Designing an antibody Fv against a CobW C-terminal domain

The target is the CobW C-terminal domain of zinc-regulated GTPase metalloprotein activator 1 from Dictyostelium discoideum. Its binding site spans several strands and the loops and helices beside them, mixing aromatic and aliphatic side chains with charged ones.

Target sequence: IKSFIYKARRPFNSERLSNVIEKGSAVFGGVLRSKGFSWIASTPELIGMWNLAGVQMTILNYGYWLADLKPHEYPNLDLQKEIKKNWSEPFGDRRQELVFIGGNTMNQSLIESELNNCL

Starting Fv: VH: EVQLVESGGGLVQPGRSLRLSCTASGFKFSVQGMSWVRQAPGKGLEWVAEINHEGDTAHTEYAESVKGRFTISRDDSKSIVYLQMNSLRTEDTALYYCTRLSIMRLSDPSTIFPFMDVWGKGTTVTVSS VL: DIQMTQSPSSVSASVGDRVTITCRASQSIDKELNWYQQKPGKAPKLLIYAASRLQSGVPSRFSGSGSGTDFTLTISSLQPEDFASYFCQQSFEFPWTFGGGTKVEME

Here is the predicted structure of the unmutated complex.
């Protein structure tokens, strides 16, 4: 079992990302699970909840980045402190931060290259 | 300040239809995930349906027991979630709760989980001959 | 579908007792487990998320632990307001599923 974290401070282009996801096991072969925060250019204010199990993928919107909220809309104080740990101007908390967990056939270099091409 | 208020419950005969409404206030509704959870008398909780956004379109999910009979929808301009319940059965008898879905946004991506952080008081549906 | 098996179905306890409730998933769900408290006649309330993290305003006598398939909710010293039903819920994959519940009763 191996894991890595993909990080970036640019949004994904929606069409290029869709094309990568459609490649399925050609890119994500050997991945058992992937999850994280995704920043998508077509809905840049929204947090994408990245969830990959096997070859099935969803990116659902459950709320806004903290950087896109007014102070009275902020979540509770403890959650704000945790979110602010990942704060980086000018992006705020907006980012890609994706954990990939898989076996020996998981290709980290390929996954990172394909995702970088979506930036 | 966050509130969810359900309405539209009642007594109906099997085979009939009913539409539940959930009015939301106190938060930015238009992109928030929402769900329905039901509780039969004296029983546990059962997730029924969920509506989220995926890009510019709605994304919906249903429990197998209601798929094809129930439809979740939303009117973002009115901050209302609906549950259209068709072909009702006696086993659909329950208190129906509207819930708001939130996502954990901790610094560790392994802790990204949805949870139901706000619940309404529920509206009762009784399906009986 | 991920089946959540919760035990015991009920427990009789006195104020001051330590109460332990378990929840088992039919497959690994990592830490994607939430606990809810439901008092009689009231809507459920989120107690713990991510298996072990307390929601704001939840007293420190509540704690959660576990990862994978086996999870535990512990009330270290039961208080009068803790007599309620408790439900676990997985958020690993659709459909979201709840455990059958545990009723914590006085006696």
């Amino acid at each position: 079992i191996k894991s890595f974290i993909y990080k970036a401070r640019r949004p994904f282009n929606s069409e290029r990302l869709s094309n990568v996801i459609e490649k399925g096991s050609a890119v994500f072969g050997g991945v058992l699970r992937s999850k994280g925060f995704s920043w998508i250019a077509s809905t840049p204010e929204l947090i994408g909840m990245w969830n990959l199990a096997g070859v099935q993928m969803t990116i659902l919107n459950y709320g806004y980045w903290l950087a896109d909220l007014k102070p009275h809309e902020y979540p509770n104080l403890d959650l704000q402190k945790e979110i602010k740990k990942n704060w980086s101007e000018p992006f705020g908390d907006r980012r890609q931060e994706l954990v990939f967990i898989g076996g020996n056939t998981m290709n980290q270099s390929l996954i990172e290259s394909e995702l970088n091409n979506c930036l | 300040e966050v509130q969810l208020v359900e309405s539209g419950g009642g007594l109906v005969q099997p085979g009939r239809s009913l539409r539940l409404s959930c009015t939301a206030s106190g938060f930015k509704f238009s992109v928030q995930g929402m769900s329905w959870v039901r509780q039969a008398p004296g029983k546990g909780l059962e997730w029924v349906a969920e509506i989220n956004h995926e890009g510019d379109t709605a994304h919906t999910e249903y429990a197998e027991s209601v798929k094809g009979r129930f439809t979740i929808s939303r009117d973002d301009s009115k901050s209302i979630v609906y549950l259209q319940m068709n072909s009702l059965r006696t086993e659909d008898t329950a208190l129906y709760y509207c819930t708001r879905l939130s996502i954990m946004r901790l610094s560790d991506p392994s802790t990204i989980f949805p949870f139901m952080d706000v619940w309404g008081k529920g509206t009762t549906v009784t399906v009986s001959s | 579908d991920i089946q959540m098996t919760q035990s015991p179905s009920s427990v009789s306890a006195s104020v001051g007792d330590r109460v332990t409730i378990t929840c088992r998933a039919s497959q690994s769900i990592d830490k994607e487990l939430n606990w809810y408290q439901q008092k009689p006649g009231k809507a459920p309330k989120l107690l713990i998320y991510a298996a072990s993290r307390l929601q704001s305003g939840v007293p420190s006598r509540f704690s959660g632990s576990g990862s994978g398939t086996d999870f535990t909710l512990t009330i270290s010293s039961l208080q009068p307001e803790d007599f309620a039903s408790y439900f676990c819920q997985q958020s690993f994959e659709f459909p979201w599923t709840f455990g059958g519940g545990t009723k914590v009763e006085m006696e």

Every structure and outcome described here is predicted by a model, and none has been measured. Binder residues carry H: for the heavy chain or L: for the light chain, while target residues have no prefix. Numbering runs sequentially along each chain and follows no antibody scheme.

The starting Fv is the first running best. Its CDR-H3 lies across Phe37, Ile47 and Met49, several heavy-chain residues surround Tyr62, and the light chain meets Arg33 and Lys35.

Does L:F92Y cost anything in predicted binding? No, it holds about level. In CDR-L3, L:Phe92 rests against Arg33, and tyrosine keeps that contact while also reaching Ala53. The added hydroxyl seems tolerated but brings no clear benefit, so phenylalanine stays.

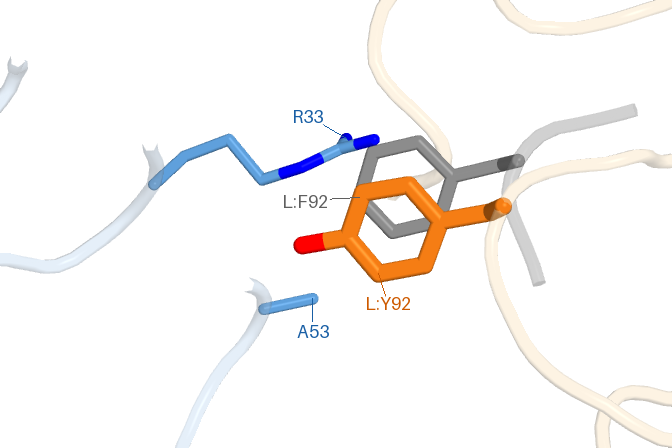
L:F92Y beside Arg33 and Ala53, with the old side chain in gray, the new one in orange and target residues in blue. Throughout, dashed lines are the polar contacts of just the one model drawn; a bond that most other predictions lack is treated as absent in the text.

Is L:E32D likely to make the binder stickier? No, binding is likely unchanged, and the mutation is not kept. L:Glu32 in CDR-L1 forms salt bridges with Arg33 and Lys35, whereas the shorter aspartate pairs only with Lys35. An acid that reaches the lysine may be enough here.

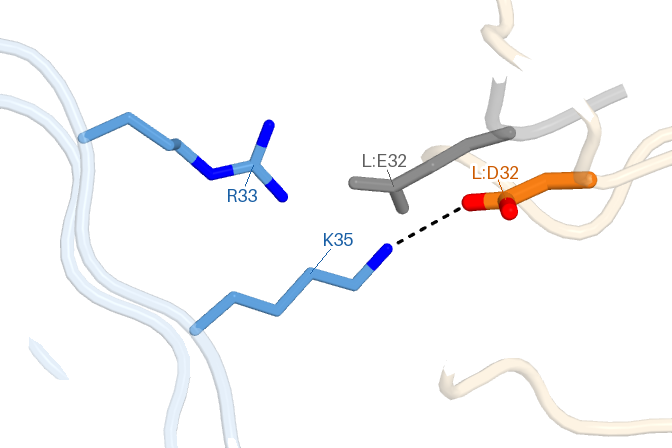
L:E32D with the target's Arg33 and Lys35.

Is H:E50L/H:L101W/H:L106W predicted to strengthen or weaken binding? It is predicted to weaken it greatly and is dropped. In the running best, H:Glu50 of CDR-H2 hydrogen-bonds to Tyr62, while in CDR-H3 H:Leu101 touches Tyr62 and H:Leu106 touches Glu82. Removing a polar partner and adding bulky tryptophans could spoil this fit, but the variant cannot be placed reliably, and no single mutation can be blamed.

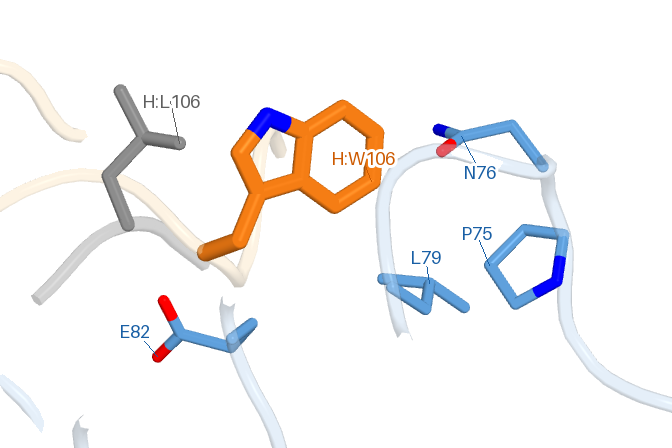
H:L106W with Pro75, Asn76, Leu79 and Glu82 of the target.

Does H:K28W/H:Q32F/H:P109D carry a cost in modelled binding? Yes, a large one, so the starting Fv remains the running best. Before the change, CDR-H1 lays H:Lys28 against Tyr64 and bonds H:Gln32 to the backbone of Tyr62, while H:Pro109 of CDR-H3 sits on Glu97 and Val99. Aspartate might repel Glu97, and the new rings might not fit. The resulting pose is too uncertain to test either idea.

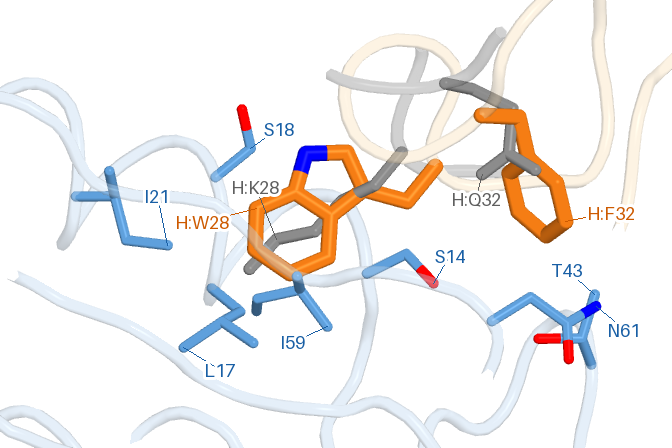
H:K28W/H:Q32F, with the old binder laid onto the new pose and target residues including Leu17, Ile21, Thr43 and Asn61.

Is L:F92Q likely to give a stickier binder? No, it is likely less sticky and is set aside. Glutamine removes the ring that lay against Arg33, and no dependable pose emerges. Since tyrosine is tolerated here, the position seems to prefer an aromatic face, a common partner for arginine.

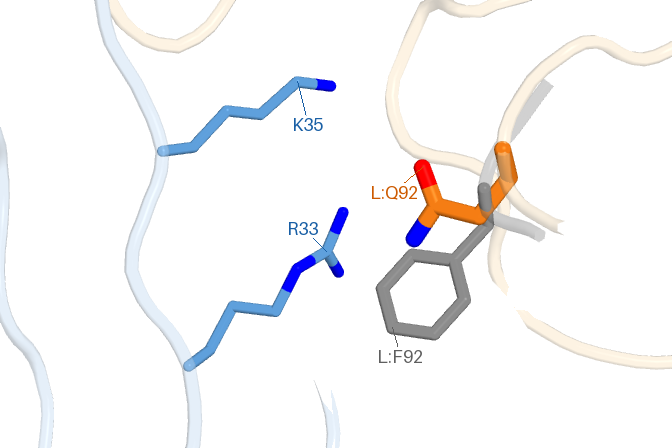
L:F92Q with Arg33 and Lys35 of the target.

Is H:K28R expected to strengthen or weaken binding? Neither; predicted binding stays about the same. Arginine keeps lysine's contact with Tyr64, adds hydrogen bonds to that residue and the Asp68 backbone, and forms a salt bridge with Glu73. Losses elsewhere, including the bond from H:Gln32 to the Tyr62 backbone, may offset these gains. Lysine stays.

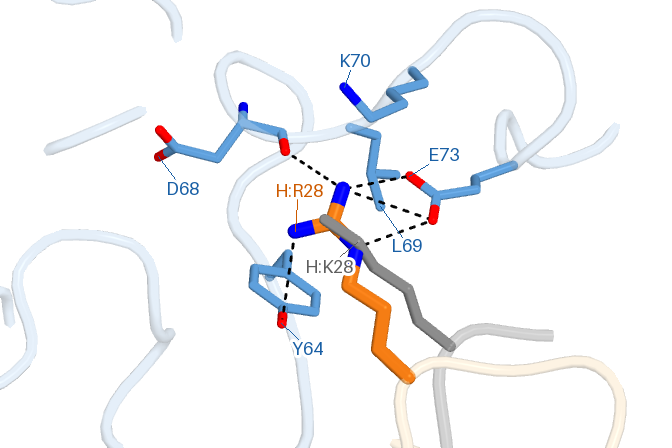
H:K28R among Tyr64, Asp68, Leu69, Lys70 and Glu73.

Does H:N52F/H:L101F/H:L106H cost any predicted binding? No, it gains binding in the model and becomes the running best. In CDR-H2, H:Asn52 touched only Tyr62, but in a shifted pose phenylalanine spreads over Leu46 and the stretch from Asn61 to Tyr64. H:Phe101 keeps leucine's contact with Tyr62, while H:His106 only grazes Phe37, Glu97 and leucine's former partner, Glu82. Covering the target's tyrosines with rings plausibly helps, though this variant alone cannot separate the mutations.

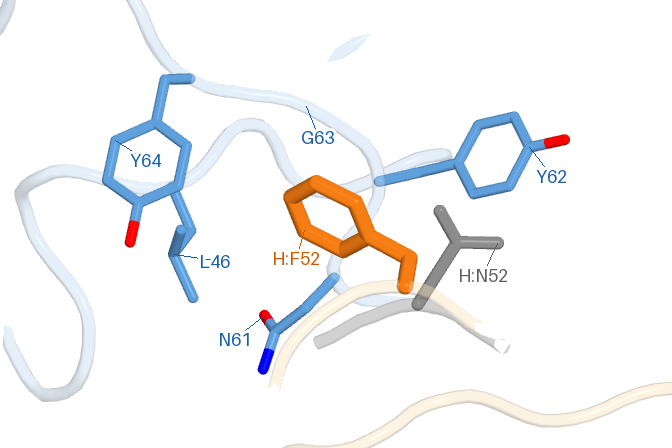
H:N52F with Leu46 and Asn61 through Tyr64, the old binder laid onto the new pose.

Is the reversal H:F52N likely to make the binder stickier? No, likely less sticky. The pose moves again, and asparagine touches Leu60 and hydrogen-bonds to Tyr62 in place of the ring's broad contact. With the other mutations held fixed, this shows that H:Phe52 contributes in its own right, probably by covering more surface, and it is retained.

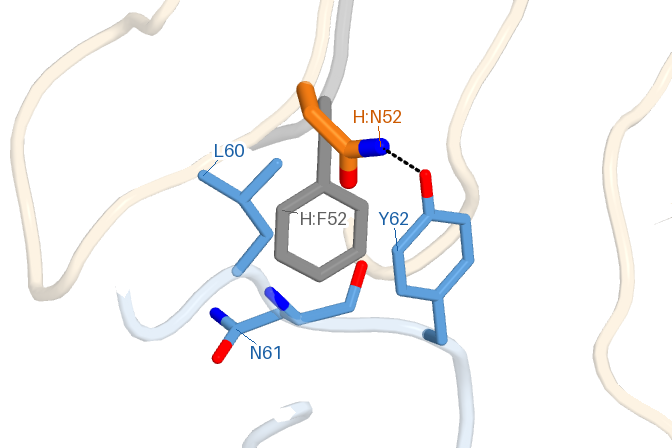
H:F52N with Leu60, Asn61 and Tyr62, the old binder superimposed on the new pose.

Is H:S102V predicted to strengthen or weaken binding? It is predicted to strengthen it and joins the running best. H:Ser102 in CDR-H3 touches Pro75, and valine reaches both Pro75 and Asn76. A somewhat larger side chain may fill the space beside this target loop better.

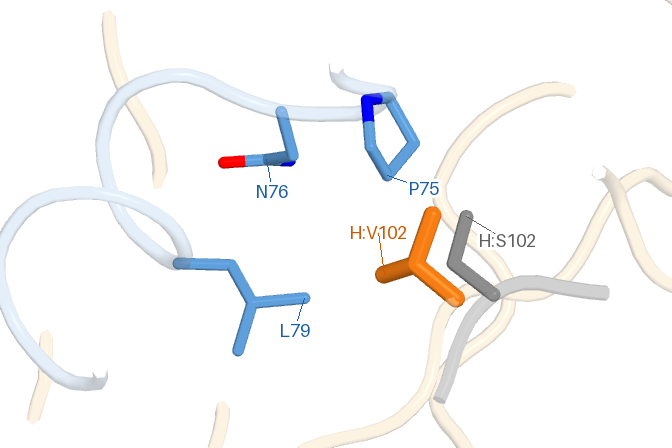
H:S102V near Pro75, Asn76 and Leu79.

Does H:V31I/H:R105L cost anything in computed binding? No, the prediction improves, and both mutations are carried forward. In CDR-H1, isoleucine keeps valine's contacts with Tyr64 and Leu69 and adds Glu73. In CDR-H3, H:Arg105 lay against Phe37, Ile47 and Ile83 and paired with Asp93. Leucine gives up the salt bridge and nestles among Phe37, Ile47 and Trp65, a greasy patch that may suit an uncharged side chain better.

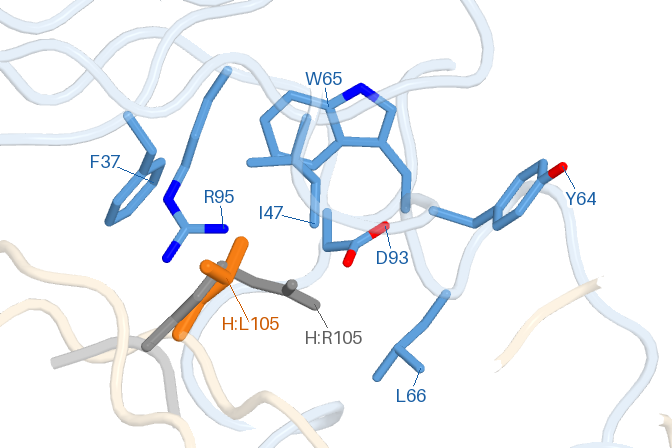
H:R105L with target residues including Phe37, Ile47, Trp65 and Asp93.

Is going back with H:I31V likely to add stickiness? No, binding is likely unchanged. Valine loses the contact with Glu73 but still meets Tyr64 and Leu69. This points to H:Leu105 as the main source of the preceding gain. The running best keeps H:Ile31.

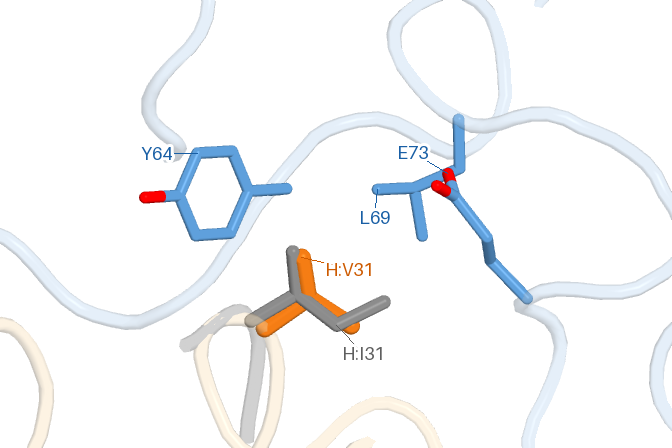
H:I31V beside Tyr64, Leu69 and Glu73.

Should H:V102Q strengthen or weaken modelled binding? Neither; it stays about the same, and valine remains. Glutamine touches Pro75 but not Asn76, which gains a hydrogen bond from L:Tyr49. Valine's advantage over serine therefore seems to owe more to bulk beside Pro75 than to being nonpolar.

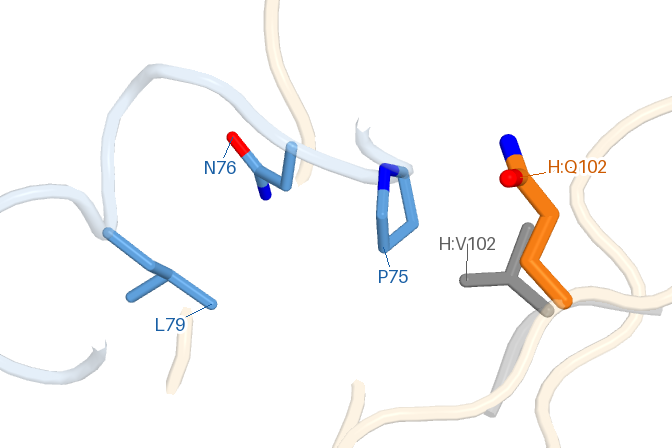
H:V102Q near Pro75, Asn76 and Leu79.

Does H:K28Y/H:P114I cost any predicted binding? Yes, some is lost, and neither mutation is kept. In the running best, H:Lys28 forms a salt bridge with Glu73. Tyrosine touches Glu73 and hydrogen-bonds to His72 but cannot pair charges. In CDR-H3, isoleucine meets Tyr62 as H:Pro114 did, though without proline's restraint on the backbone. Either change, or both, could be responsible.

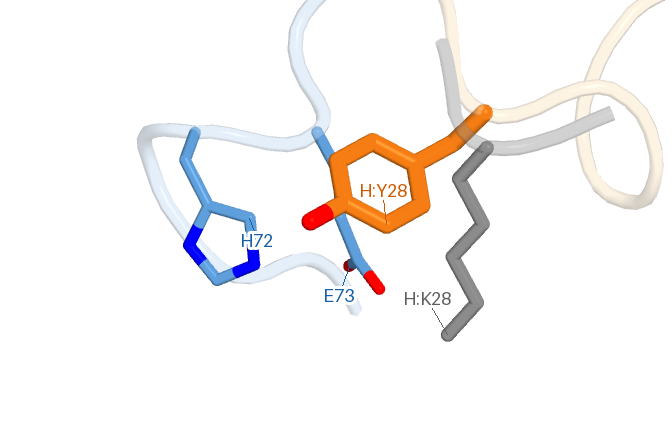
H:K28Y with His72 and Glu73 of the target.

Is H:H59S likely to make the binder stickier? Yes, likely stickier, and this variant becomes the running best. H:His59 in CDR-H2 leans on Leu60 and Tyr62. Serine keeps the Leu60 contact and hydrogen-bonds to the backbone of Asn61, while framework residue H:Glu61 now reaches Leu60 too. The smaller side chain may let the binder settle closer to this strand.

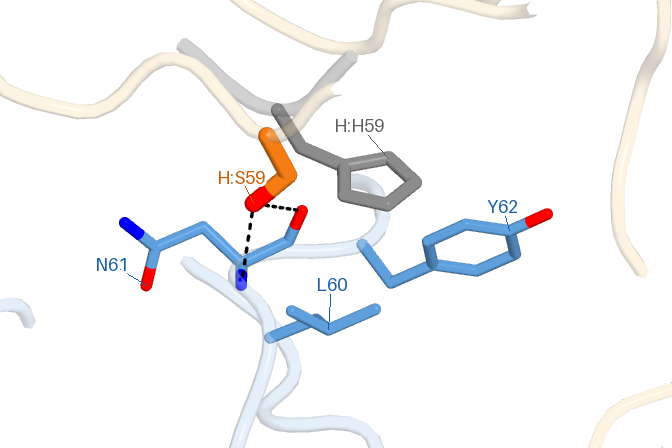
H:H59S alongside Leu60, Asn61 and Tyr62.

Is H:S107H predicted to strengthen or weaken binding? It is predicted to weaken it, so serine stays. H:Ser107 in CDR-H3 hydrogen-bonds to Asn86, Arg95 and Glu97. Histidine still bonds to Asn86 and Glu97 but loses Arg95, suggesting that a small hydroxyl fits this polar cluster better than a ring.

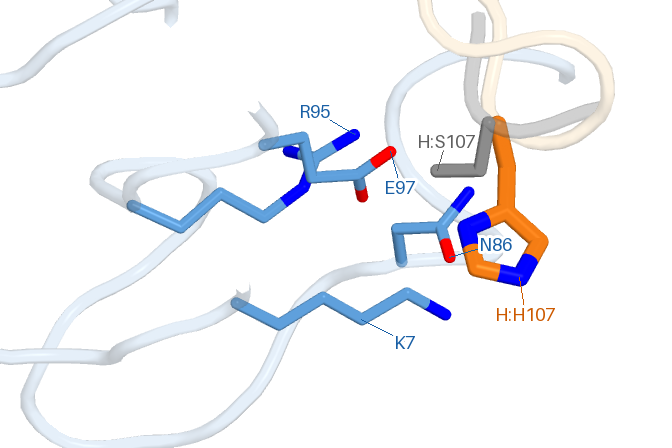
H:S107H with Lys7, Asn86, Arg95 and Glu97.

The best design overall carries H:V31I/H:N52F/H:H59S/H:L101F/H:S102V/H:R105L/H:L106H. It is predicted to bind far better than the starting Fv, and its interface is modelled with confidence.

Final Fv: VH: EVQLVESGGGLVQPGRSLRLSCTASGFKFSIQGMSWVRQAPGKGLEWVAEIFHEGDTASTEYAESVKGRFTISRDDSKSIVYLQMNSLRTEDTALYYCTRFVIMLHSDPSTIFPFMDVWGKGTTVTVSS VL: DIQMTQSPSSVSASVGDRVTITCRASQSIDKELNWYQQKPGKAPKLLIYAASRLQSGVPSRFSGSGSGTDFTLTISSLQPEDFASYFCQQSFEFPWTFGGGTKVEME

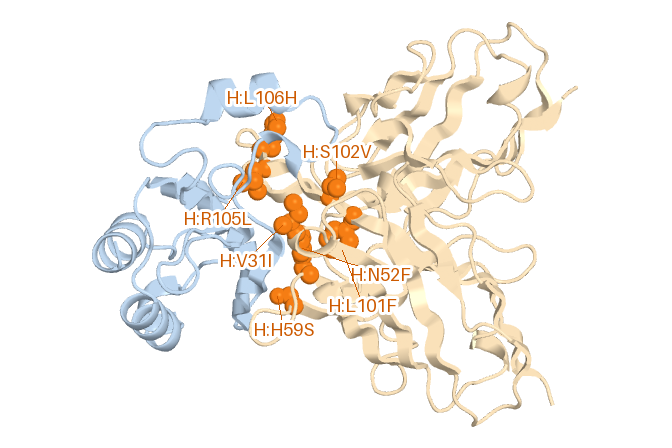
The whole final complex, with the target in pale blue, the binder in pale orange and side chains that differ from the start as orange spheres.

What, then, does this target want from a binder? The predictions favor nonpolar cover for its exposed rings. H:Phe52 lies on Tyr62, accompanied by H:Phe101, H:Ile103, H:Ile112 and H:Pro114, while H:Leu105 sits among Phe37, Ile47 and Trp65. Around this core they favor small hydrogen-bonding side chains, with H:Ser59 at the Asn61 backbone and H:Ser107 among Asn86, Arg95 and Glu97. Beside Pro75, they prefer something larger than serine at H:102, with valine and glutamine doing about equally well. On the light chain, phenylalanine or tyrosine at L:92 suits Arg33, and either acid at L:32 can pair with Lys35.

The predictions argue against asparagine at H:52, glutamine at L:92, arginine at H:105 and histidine at H:59 or H:107. They also disfavor the tested combinations that replace H:Lys28, H:Glu50 or the CDR-H3 prolines, although the individual causes remain unresolved. Extra contacts at the rim, such as those of arginine at H:28 or isoleucine at H:31, bring no clear predicted gain by themselves.